Nanobody design against a CRAL-TRIO domain-containing protein from a viral metagenome

Target sequence: MELEFPCPHYILYEPLNDTETIKFVERYKEKFRDRIEVEEIDACILYSSDMFSQRFSSWISEIPKQTGNLRIMIVWHAEFLTSACQQMLRRQLEQRSFRNRVWFHVENPSGIQSAIVSRCITKRMPTIIKTPEYTKE

Starting nanobody, numbered sequentially along the chain: QVQLQESGGGLVQPGGSLRLSCAASGSGADMFVAGWYRQVPGKERELVATIAPEDRTKFADSARGRFTISRGNAKNTVYLQMNNLKPEDTAVYYCWSYNFRNIRRRTWGQGTQVTVSS

Computed backbone of the complex, before any changes:
């Protein structure tokens, strides 16, 4: 599968889990290691919307540590972001997307505002169910 | 190693209610993030509900307003209250959990059958 560089903003849709999304992320990191800077935040483990908003606002204003690098923020379980966070994201994506990209992992894409979706390329991951204590054999 | 066991499934008439339970046992049995999927034979599993820290919840559109998800008093139990059940809610319901904050590997239960007869 061809990995695109520079990437667009992504919605990474995986309805059952995040295993295939993790594989995609790791393949991308491996291929473009010297040209990207990645930060990851999991929205379902945050205790407040202020935590995300403060970090994202700081992050999008930073310059690359290495000149010319693409900066990527991966937001896991992004449907847990509040409407206010998503509106702030939408504004920032419109204004500050030259060398910044956001990847939204979701299990349910209806939880993401349509204005954000329109700024992204949606990739639906293959649906593979693998539970360590449960097998279909 | 964590094991999940669902219970509370069964046969119910349309408009009825069921309460599904999911109990975790074993080392590290706290359910940090938990949820429910359901599967109709021949179809992919679909999200029903998720509960995250501070009891933040998300629901599929088909479940919103009819279902609620909650935690038990102990951190190792999660419930799905299903009200106003419809024949299209007939499925096997699977519980899942993340049991460790820094490991995104789900533990799945074996499933419990819910049948809503028309």
């Amino acid at each position: 599968m061809e990995l695109e560089f520079p990437c667009p903003h992504y919605i990474l849709y995986e309805p059952l889990n995040d295993t295939e999304t993790i594989k995609f992320v790791e393949r991308y990191k491996e291929k473009f290691r010297d040209r990207i800077e990645v930060e990851e935040i999991d929205a379902c483990i945050l205790y407040s919307s202020d935590m995300f908003s403060q970090r994202f606002s700081s992050w999008i204003s930073e310059i690359p540590k290495q000149t010319g690098n693409l900066r990527i923020m991966i937001v896991w379980h992004a449907e847990f972001l509040t409407s206010a966070c998503q509106q702030m994201l939408r504004r920032q994506l419109e204004q500050r997307s030259f060398r910044n990209r956001v990847w939204f992992h979701v299990e349910n894409p209806s939880g993401i505002q349509s204005a954000i979706v329109s700024r992204c390329i949606t990739k639906r991951m293959p649906t593979i169910i693998k539970t360590p204590e449960y097998t279909k054999e | 190693q964590v094991q999940l066991q669902e219970s509370g499934g069964g046969l119910v008439q349309p408009g009825g209610s069921l309460r599904l339970s999911c109990a975790a046992s074993g080392s590290g049995a706290d359910m940090f993030v938990a949820g429910w999927y359901r599967q109709v034979p021949g179809k992919e599993r679909e999200l029903v509900a998720t509960i995250a820290p501070e009891d933040r919840t998300k629901f599929a559109d088909s479940a919103r307003g009819r279902f609620t998800i909650s935690r038990g008093n102990a951190k190792n139990t999660v419930y799905l209250q299903m009200n106003n059940l419809k024949p299209e809610d007939t499925a096997v319901y699977y519980c899942w959990s993340y049991n460790f904050r820094n490991i995104r590997r789900r533990t799945w239960g074996q499933g419990t059958q819910v049948t809503v007869s028309s």

All structures and binding outcomes here are predictions from modelled interfaces, not measurements.

1. The first mutant combines Phe32→Tyr in CDR1 with Glu54→Phe and Lys58→Val in CDR2. The starting nanobody has no reliable pose on the target, so the old residues have no contacts to describe. The mutant is predicted to bind more tightly and becomes the reference. Tyr32 packs on the target's Ile45, Phe54 on its Tyr47, and Val58 on its Glu79 and Phe80. Replacing two charged side chains with nonpolar ones plausibly suits this largely hydrophobic surface, although the three contributions cannot be separated here.

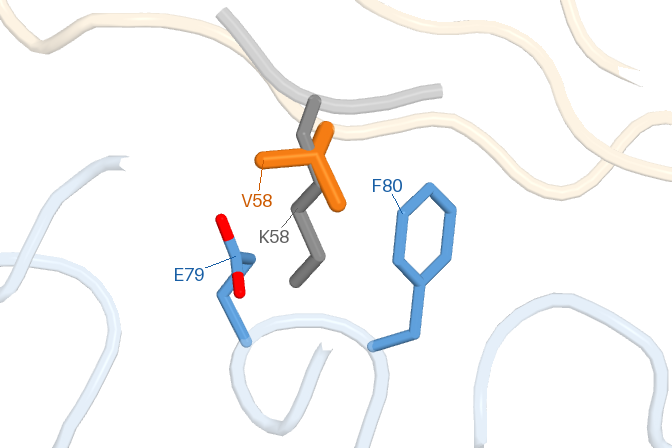
Lys58→Val, with the old side chain in gray, the new one in orange and the target's Glu79 and Phe80 in blue. Dashes in these pictures mark polar contacts in a single prediction; the text counts only contacts that most of the models share.

2. Val58→Arg changes the CDR2 residue that rests against the target's Glu79 and Phe80. Predicted affinity decreases sharply, and the reference stays. The mutant cannot be placed on the target with confidence. Although arginine could in principle pair with the glutamate, the position seems to need a compact nonpolar group against the phenylalanine ring, which also fits the poor showing of the starting sequence with its lysine.

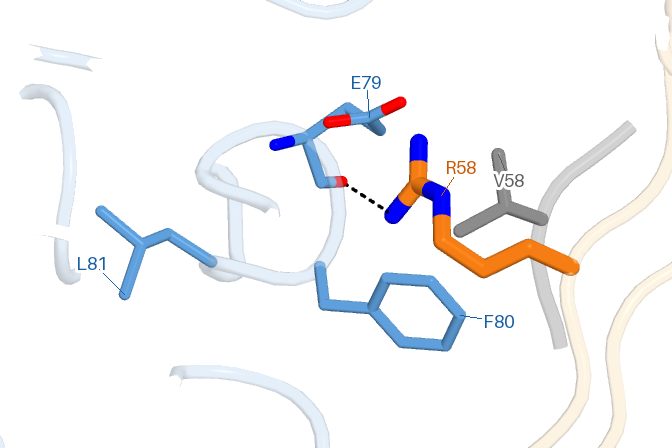
Val58→Arg beside the target's Glu79, Phe80 and Leu81.

3. Asn99→Pro and Ile103→Leu both fall in CDR3, where Asn99 has no steady contact and Ile103 packs on the target's Ile45. The pair is predicted to be beneficial and is carried forward. Leu103 keeps that contact and also reaches the target's Asp42, while Pro99 stays out of the interface. Elsewhere, Phe54 adds packing on the target's Leu46, and Tyr98 gains a hydrogen bond to its Asp18. Arg56 trades its contacts with the target's Cys44 for a hydrogen bond to the backbone of Phe80, and Arg106 stops packing on the target's Leu16. Leucine may fit better, or proline may stiffen the loop; this mutant does not distinguish the two.

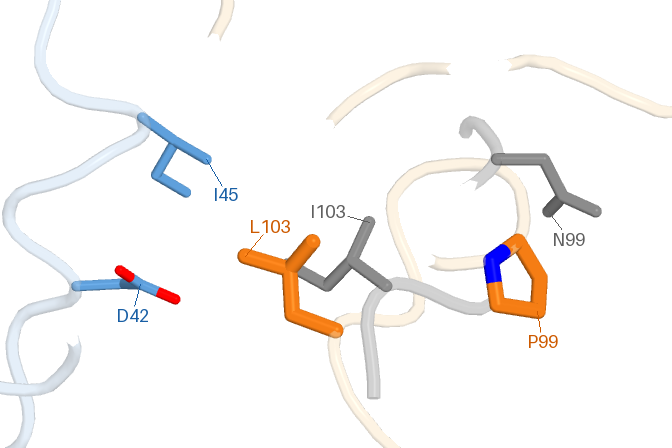
Ile103→Leu and Asn99→Pro, shown with the target's Asp42 and Ile45.

4. This mutant carries Phe54→Glu in CDR2, plus Pro99→Thr and Arg101→Trp in CDR3. Phe54 lies against the target's Leu46 and Tyr47, and the other two make no lasting contact. It is predicted to bind much more weakly, so none of the mutations is kept. No dependable pose emerges. Putting a carboxylate where an aromatic ring covered hydrophobic side chains is the likeliest cause, but the CDR3 changes could also alter the loop's shape.

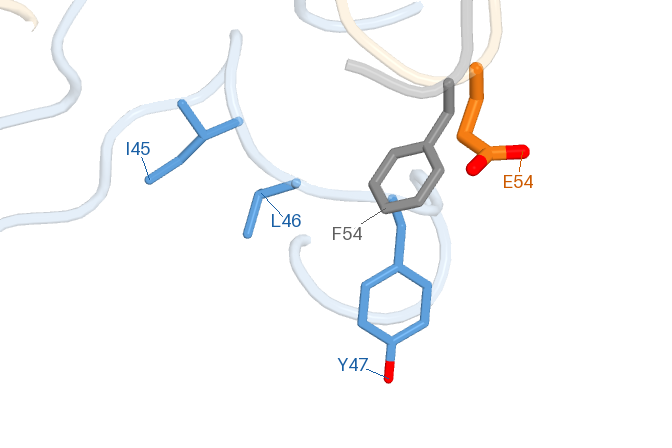
Phe54→Glu next to the target's Ile45, Leu46 and Tyr47.

5. Arg104→Leu replaces a CDR3 residue that only grazes Ile22, on a helix of the target. The mutation is expected to reduce affinity and is dropped. Leu104 does pack on that isoleucine, and Arg106 gains a salt bridge with the target's Asp18, so the contacts do not explain the decline. One possibility is that the lost positive charge complemented acidic target residues in the vicinity.

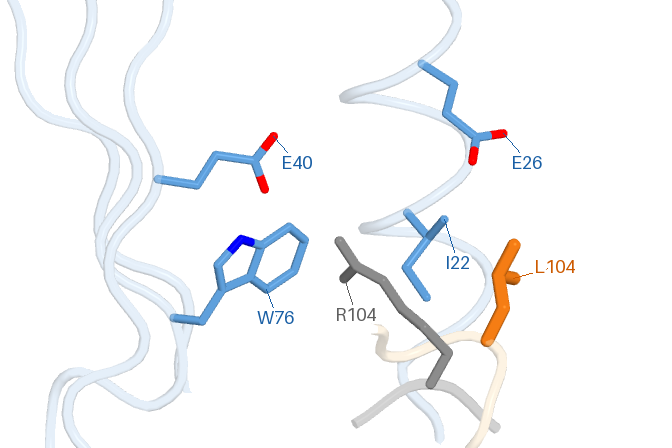
Arg104→Leu with the target's Ile22, Glu26, Glu40 and Trp76.

6. Phe54→Ala is paired with Arg106→Asn. In the reference, Phe54 covers the target's Leu46 and Tyr47, while Arg106 in CDR3 forms a hydrogen bond to the backbone of the target's Leu16 and a salt bridge with its Glu107. The mutant is far inferior by the score, and the reference is unchanged. The model finds no convincing placement. Alanine offers little surface for packing, and asparagine lacks arginine's reach and charge, so two separate anchors are probably weakened at once.

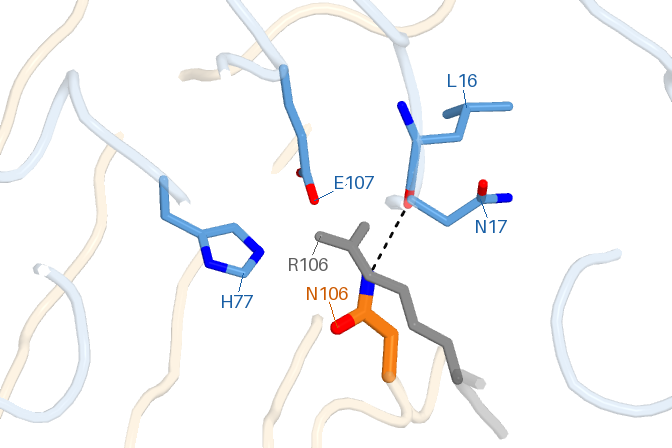
Arg106→Asn among the target's Leu16, Asn17, His77 and Glu107.

7. Tyr98→Thr shortens a CDR3 side chain that hydrogen-bonds to the target's Asp18 and His77 and also packs on the histidine. Predicted affinity increases, making this the new reference. Thr98 has no persistent contact with the target. Arg56 regains its hydrogen bond to the backbone of the target's Cys44, and Leu103 loses touch with its Asp42. The contacts alone do not account for the gain; perhaps the bulky ring kept the rest of the interface from settling.

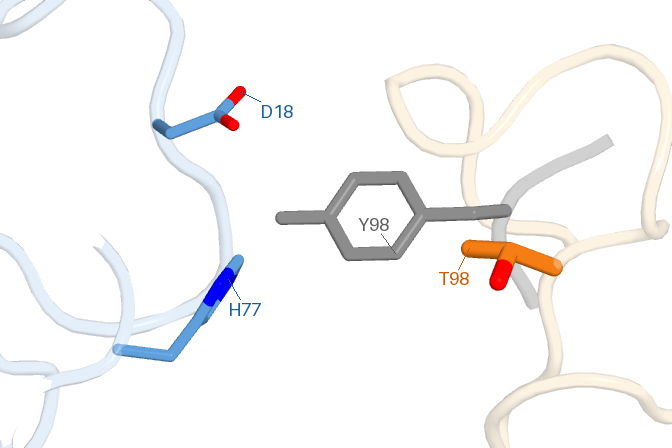
Tyr98→Thr near the target's Asp18 and His77.

8. Leu103→Ala and Arg104→Ser trim neighbouring CDR3 residues, which in the current reference pack on the target's Ile45 and Ile22, respectively. Together they are predicted to be deleterious, and neither is retained. The pose shifts, leaving Ala103 only brushing the target's Asp18 and His77, and Ser104 its Asp18 and Ile22. The small side chains probably cannot brace the loop against the two isoleucines, and the charge at position 104 is again removed.

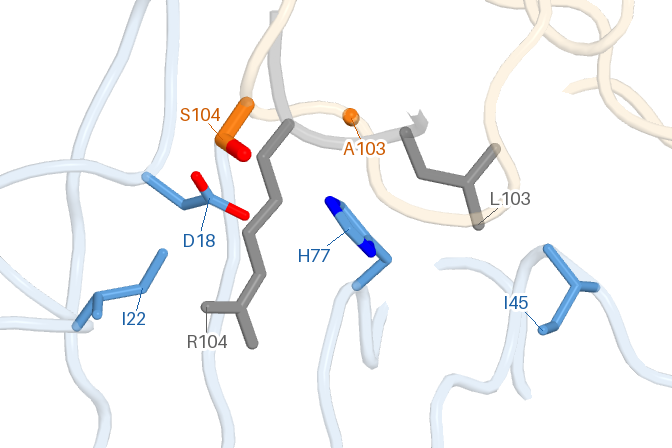
Arg104→Ser and Leu103→Ala with the target's Asp18, Ile22, Ile45 and His77.

9. Arg56→His in CDR2 comes with Arg101→Ser in CDR3. Arg56 hydrogen-bonds to the target's backbone at Ala43, Cys44 and Leu46 and packs on its Phe80, whereas Arg101 has no regular partner. This combination is expected to enhance affinity and takes over as the reference. His56 bonds to the backbone of the target's Leu46 and Tyr47 and packs on both Tyr47 and Phe80; Ser101 remains out of contact. A polar ring may suit a site that offers both backbone groups and aromatic side chains, though an indirect effect of the serine cannot be excluded.

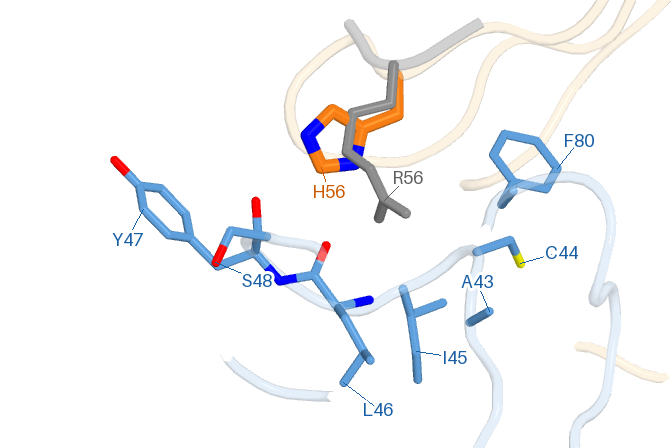
Arg56→His alongside the target's Ala43 through Ser48 and Phe80.

10. Thr50→Tyr and His56→Met alter two CDR2 residues that touch the target's Phe80, with His56 also packing on its Tyr47 and bonding to its backbone. A large drop in affinity is predicted, and both mutations are discarded. The pose becomes too uncertain to assign contacts. Tyrosine may be too big for the space threonine occupies, and methionine cannot reproduce histidine's hydrogen bonds; either could be responsible.

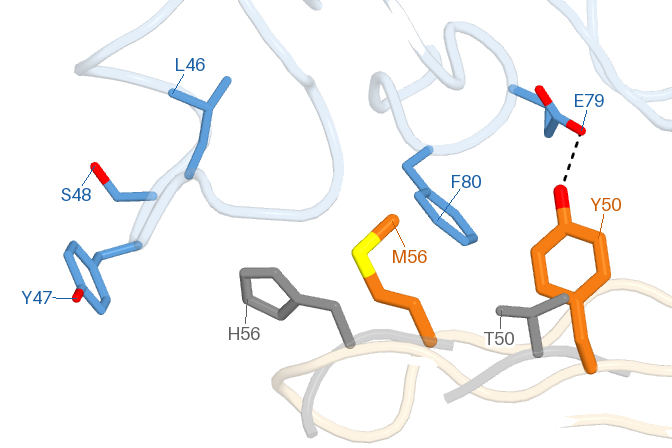
His56→Met and Thr50→Tyr with the target's Leu46, Tyr47, Ser48, Glu79 and Phe80.

11. Pro53→Val in CDR2 is combined with Arg106→Tyr in CDR3. Pro53 sits on the target's Ile45, and Arg106 packs on its Leu16, bonds to that residue's backbone and pairs with its Glu107. The mutant is predicted to bind far more weakly and does not replace the reference. It has no well-defined pose. Tyrosine cannot form the salt bridge, and losing proline may loosen CDR2, but the effects are confounded.

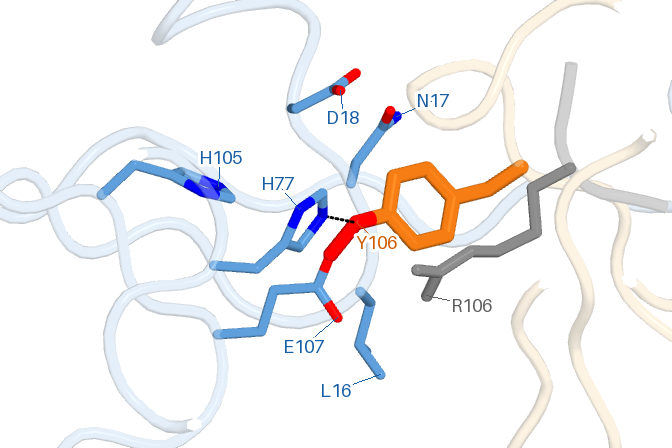
Arg106→Tyr with the target's Leu16, Asn17, Asp18, His77, His105 and Glu107.

12. Phe54→Glu, on its own this time, replaces the ring that packs on the target's Leu46 and Tyr47. It is predicted to be strongly deleterious, so Phe54 stays. Once more the nanobody cannot be positioned reliably. This single mutation could be enough to explain mutant 4. Together with the alanine in mutant 6, it suggests that this target loop needs a large hydrophobic partner.

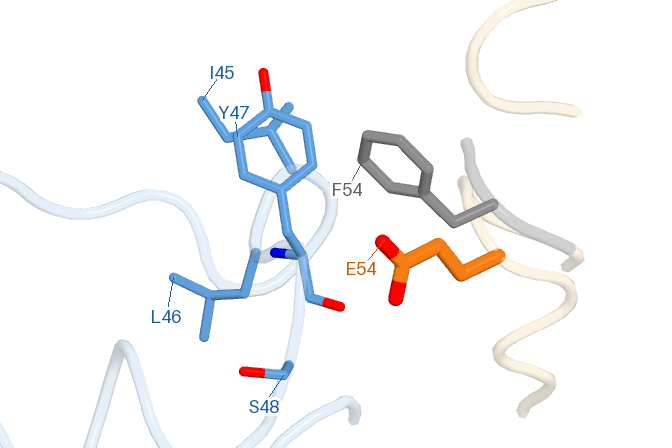
Phe54→Glu facing the target's Ile45, Leu46, Tyr47 and Ser48.

13. Arg106→Met changes only the residue that bridges the target's Leu16 and Glu107. Predicted affinity falls steeply, and the arginine is kept. No trustworthy pose remains. Methionine preserves a long, flexible side chain but removes the guanidinium group, so the charge and hydrogen bonding appear to be what matters. The same explanation fits the asparagine and tyrosine in mutants 6 and 11.

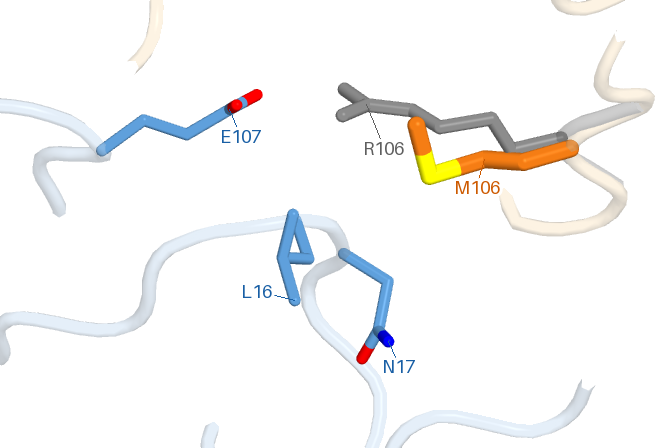
Arg106→Met, laid onto the reference pose, with the target's Leu16, Asn17 and Glu107.

14. This mutant brings together Pro53→Val and Thr57→Trp in CDR2 and Leu103→Met in CDR3. Pro53 and Leu103 both pack on the target's Ile45, and Thr57 lightly touches its Phe80. The set is expected to reduce affinity greatly and is not adopted. Val53 and Met103 still pack on the isoleucine, now joined by Phe54, and Val53 adds a backbone-to-backbone hydrogen bond with the target's Cys44. Trp57 makes only marginal contact with the target's Phe80, and the nanobody's framework Leu47 loses its packing on the target's Glu107. These modest changes do not explain so large a decline, and no single mutation can be blamed.

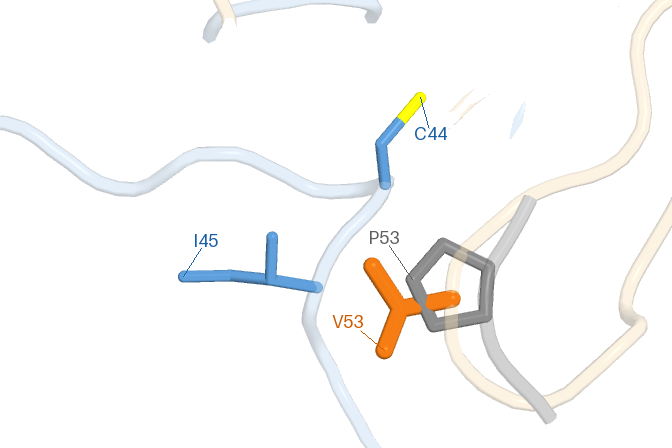
Pro53→Val beside the target's Cys44 and Ile45.

15. Ala52→Leu and Val58→Ala in CDR2 accompany Arg104→Trp in CDR3. Ala52 packs on the target's Cys44 and Phe80, Val58 on its Glu79 and Phe80, and Arg104 on its Ile22. By the score the result is much inferior, and the reference stands. The model cannot settle on a pose. Leucine may crowd a tight site, alanine may leave a gap, and tryptophan exchanges charge for bulk; their individual effects are unresolved.

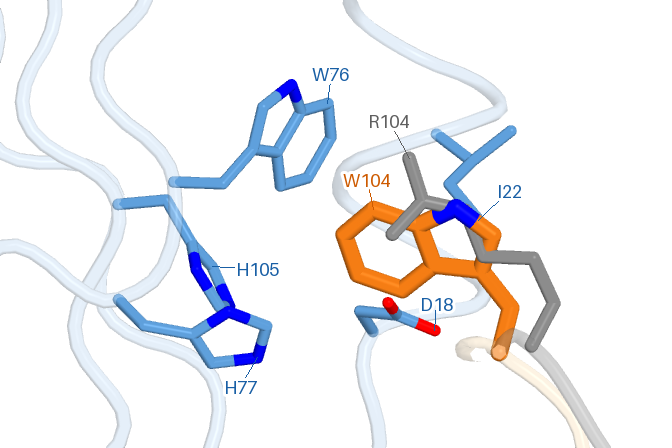
Arg104→Trp, laid onto the reference pose, with the target's Asp18, Ile22, Trp76, His77 and His105.

The best design overall is mutant 9, which has a confidently modelled interface and is predicted to bind far more tightly than the start. It carries Phe32→Tyr, Glu54→Phe, Arg56→His, Lys58→Val, Tyr98→Thr, Asn99→Pro, Arg101→Ser and Ile103→Leu.

Final sequence: QVQLQESGGGLVQPGGSLRLSCAASGSGADMYVAGWYRQVPGKERELVATIAPFDHTVFADSARGRFTISRGNAKNTVYLQMNNLKPEDTAVYYCWSTPFSNLRRRTWGQGTQVTVSS

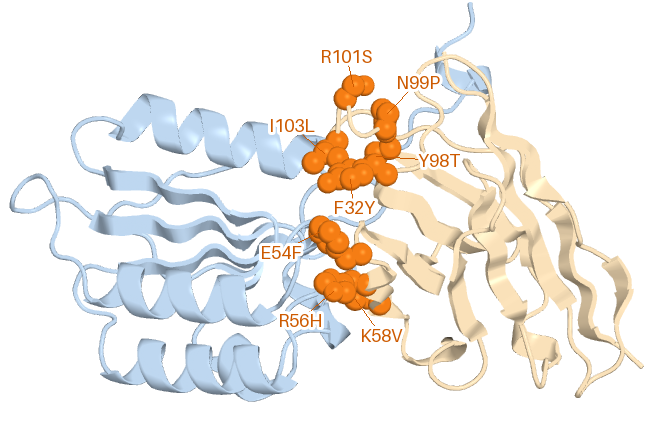
The final complex, with the target in pale blue, the nanobody in pale orange and the side chains that differ from the start as orange spheres.

The predictions favor a binder that covers two regions of this target. The first is the mostly hydrophobic surface formed by the target's Cys44 through Tyr47 and Phe80. Here the nanobody does best with a large aromatic residue at 54 and a compact nonpolar one at 58, both supported by single mutations. With less certainty, the predictions also favor a hydrogen-bonding ring at 56, small residues at 50 and 52, and Tyr32, Pro53 and Leu103 around the target's Ile45.

The second region centres on the target's Leu16 and Glu107, where the predictions call for arginine at nanobody position 106. Framework residues, which no mutant varies, also contribute: Tyr37, Arg45 and Trp108 pack on the target's Leu16, Tyr37 and Leu47 contact its Glu107, and Glu44 forms a salt bridge with its Arg124. Elsewhere in CDR3, arginine is preferred to leucine at 104, and threonine to tyrosine at 98, even though the disfavored residues make more contact. The changes to avoid, on these predictions, are glutamate at 54, arginine at 58, and loss of the positive charge at 104 or, especially, 106.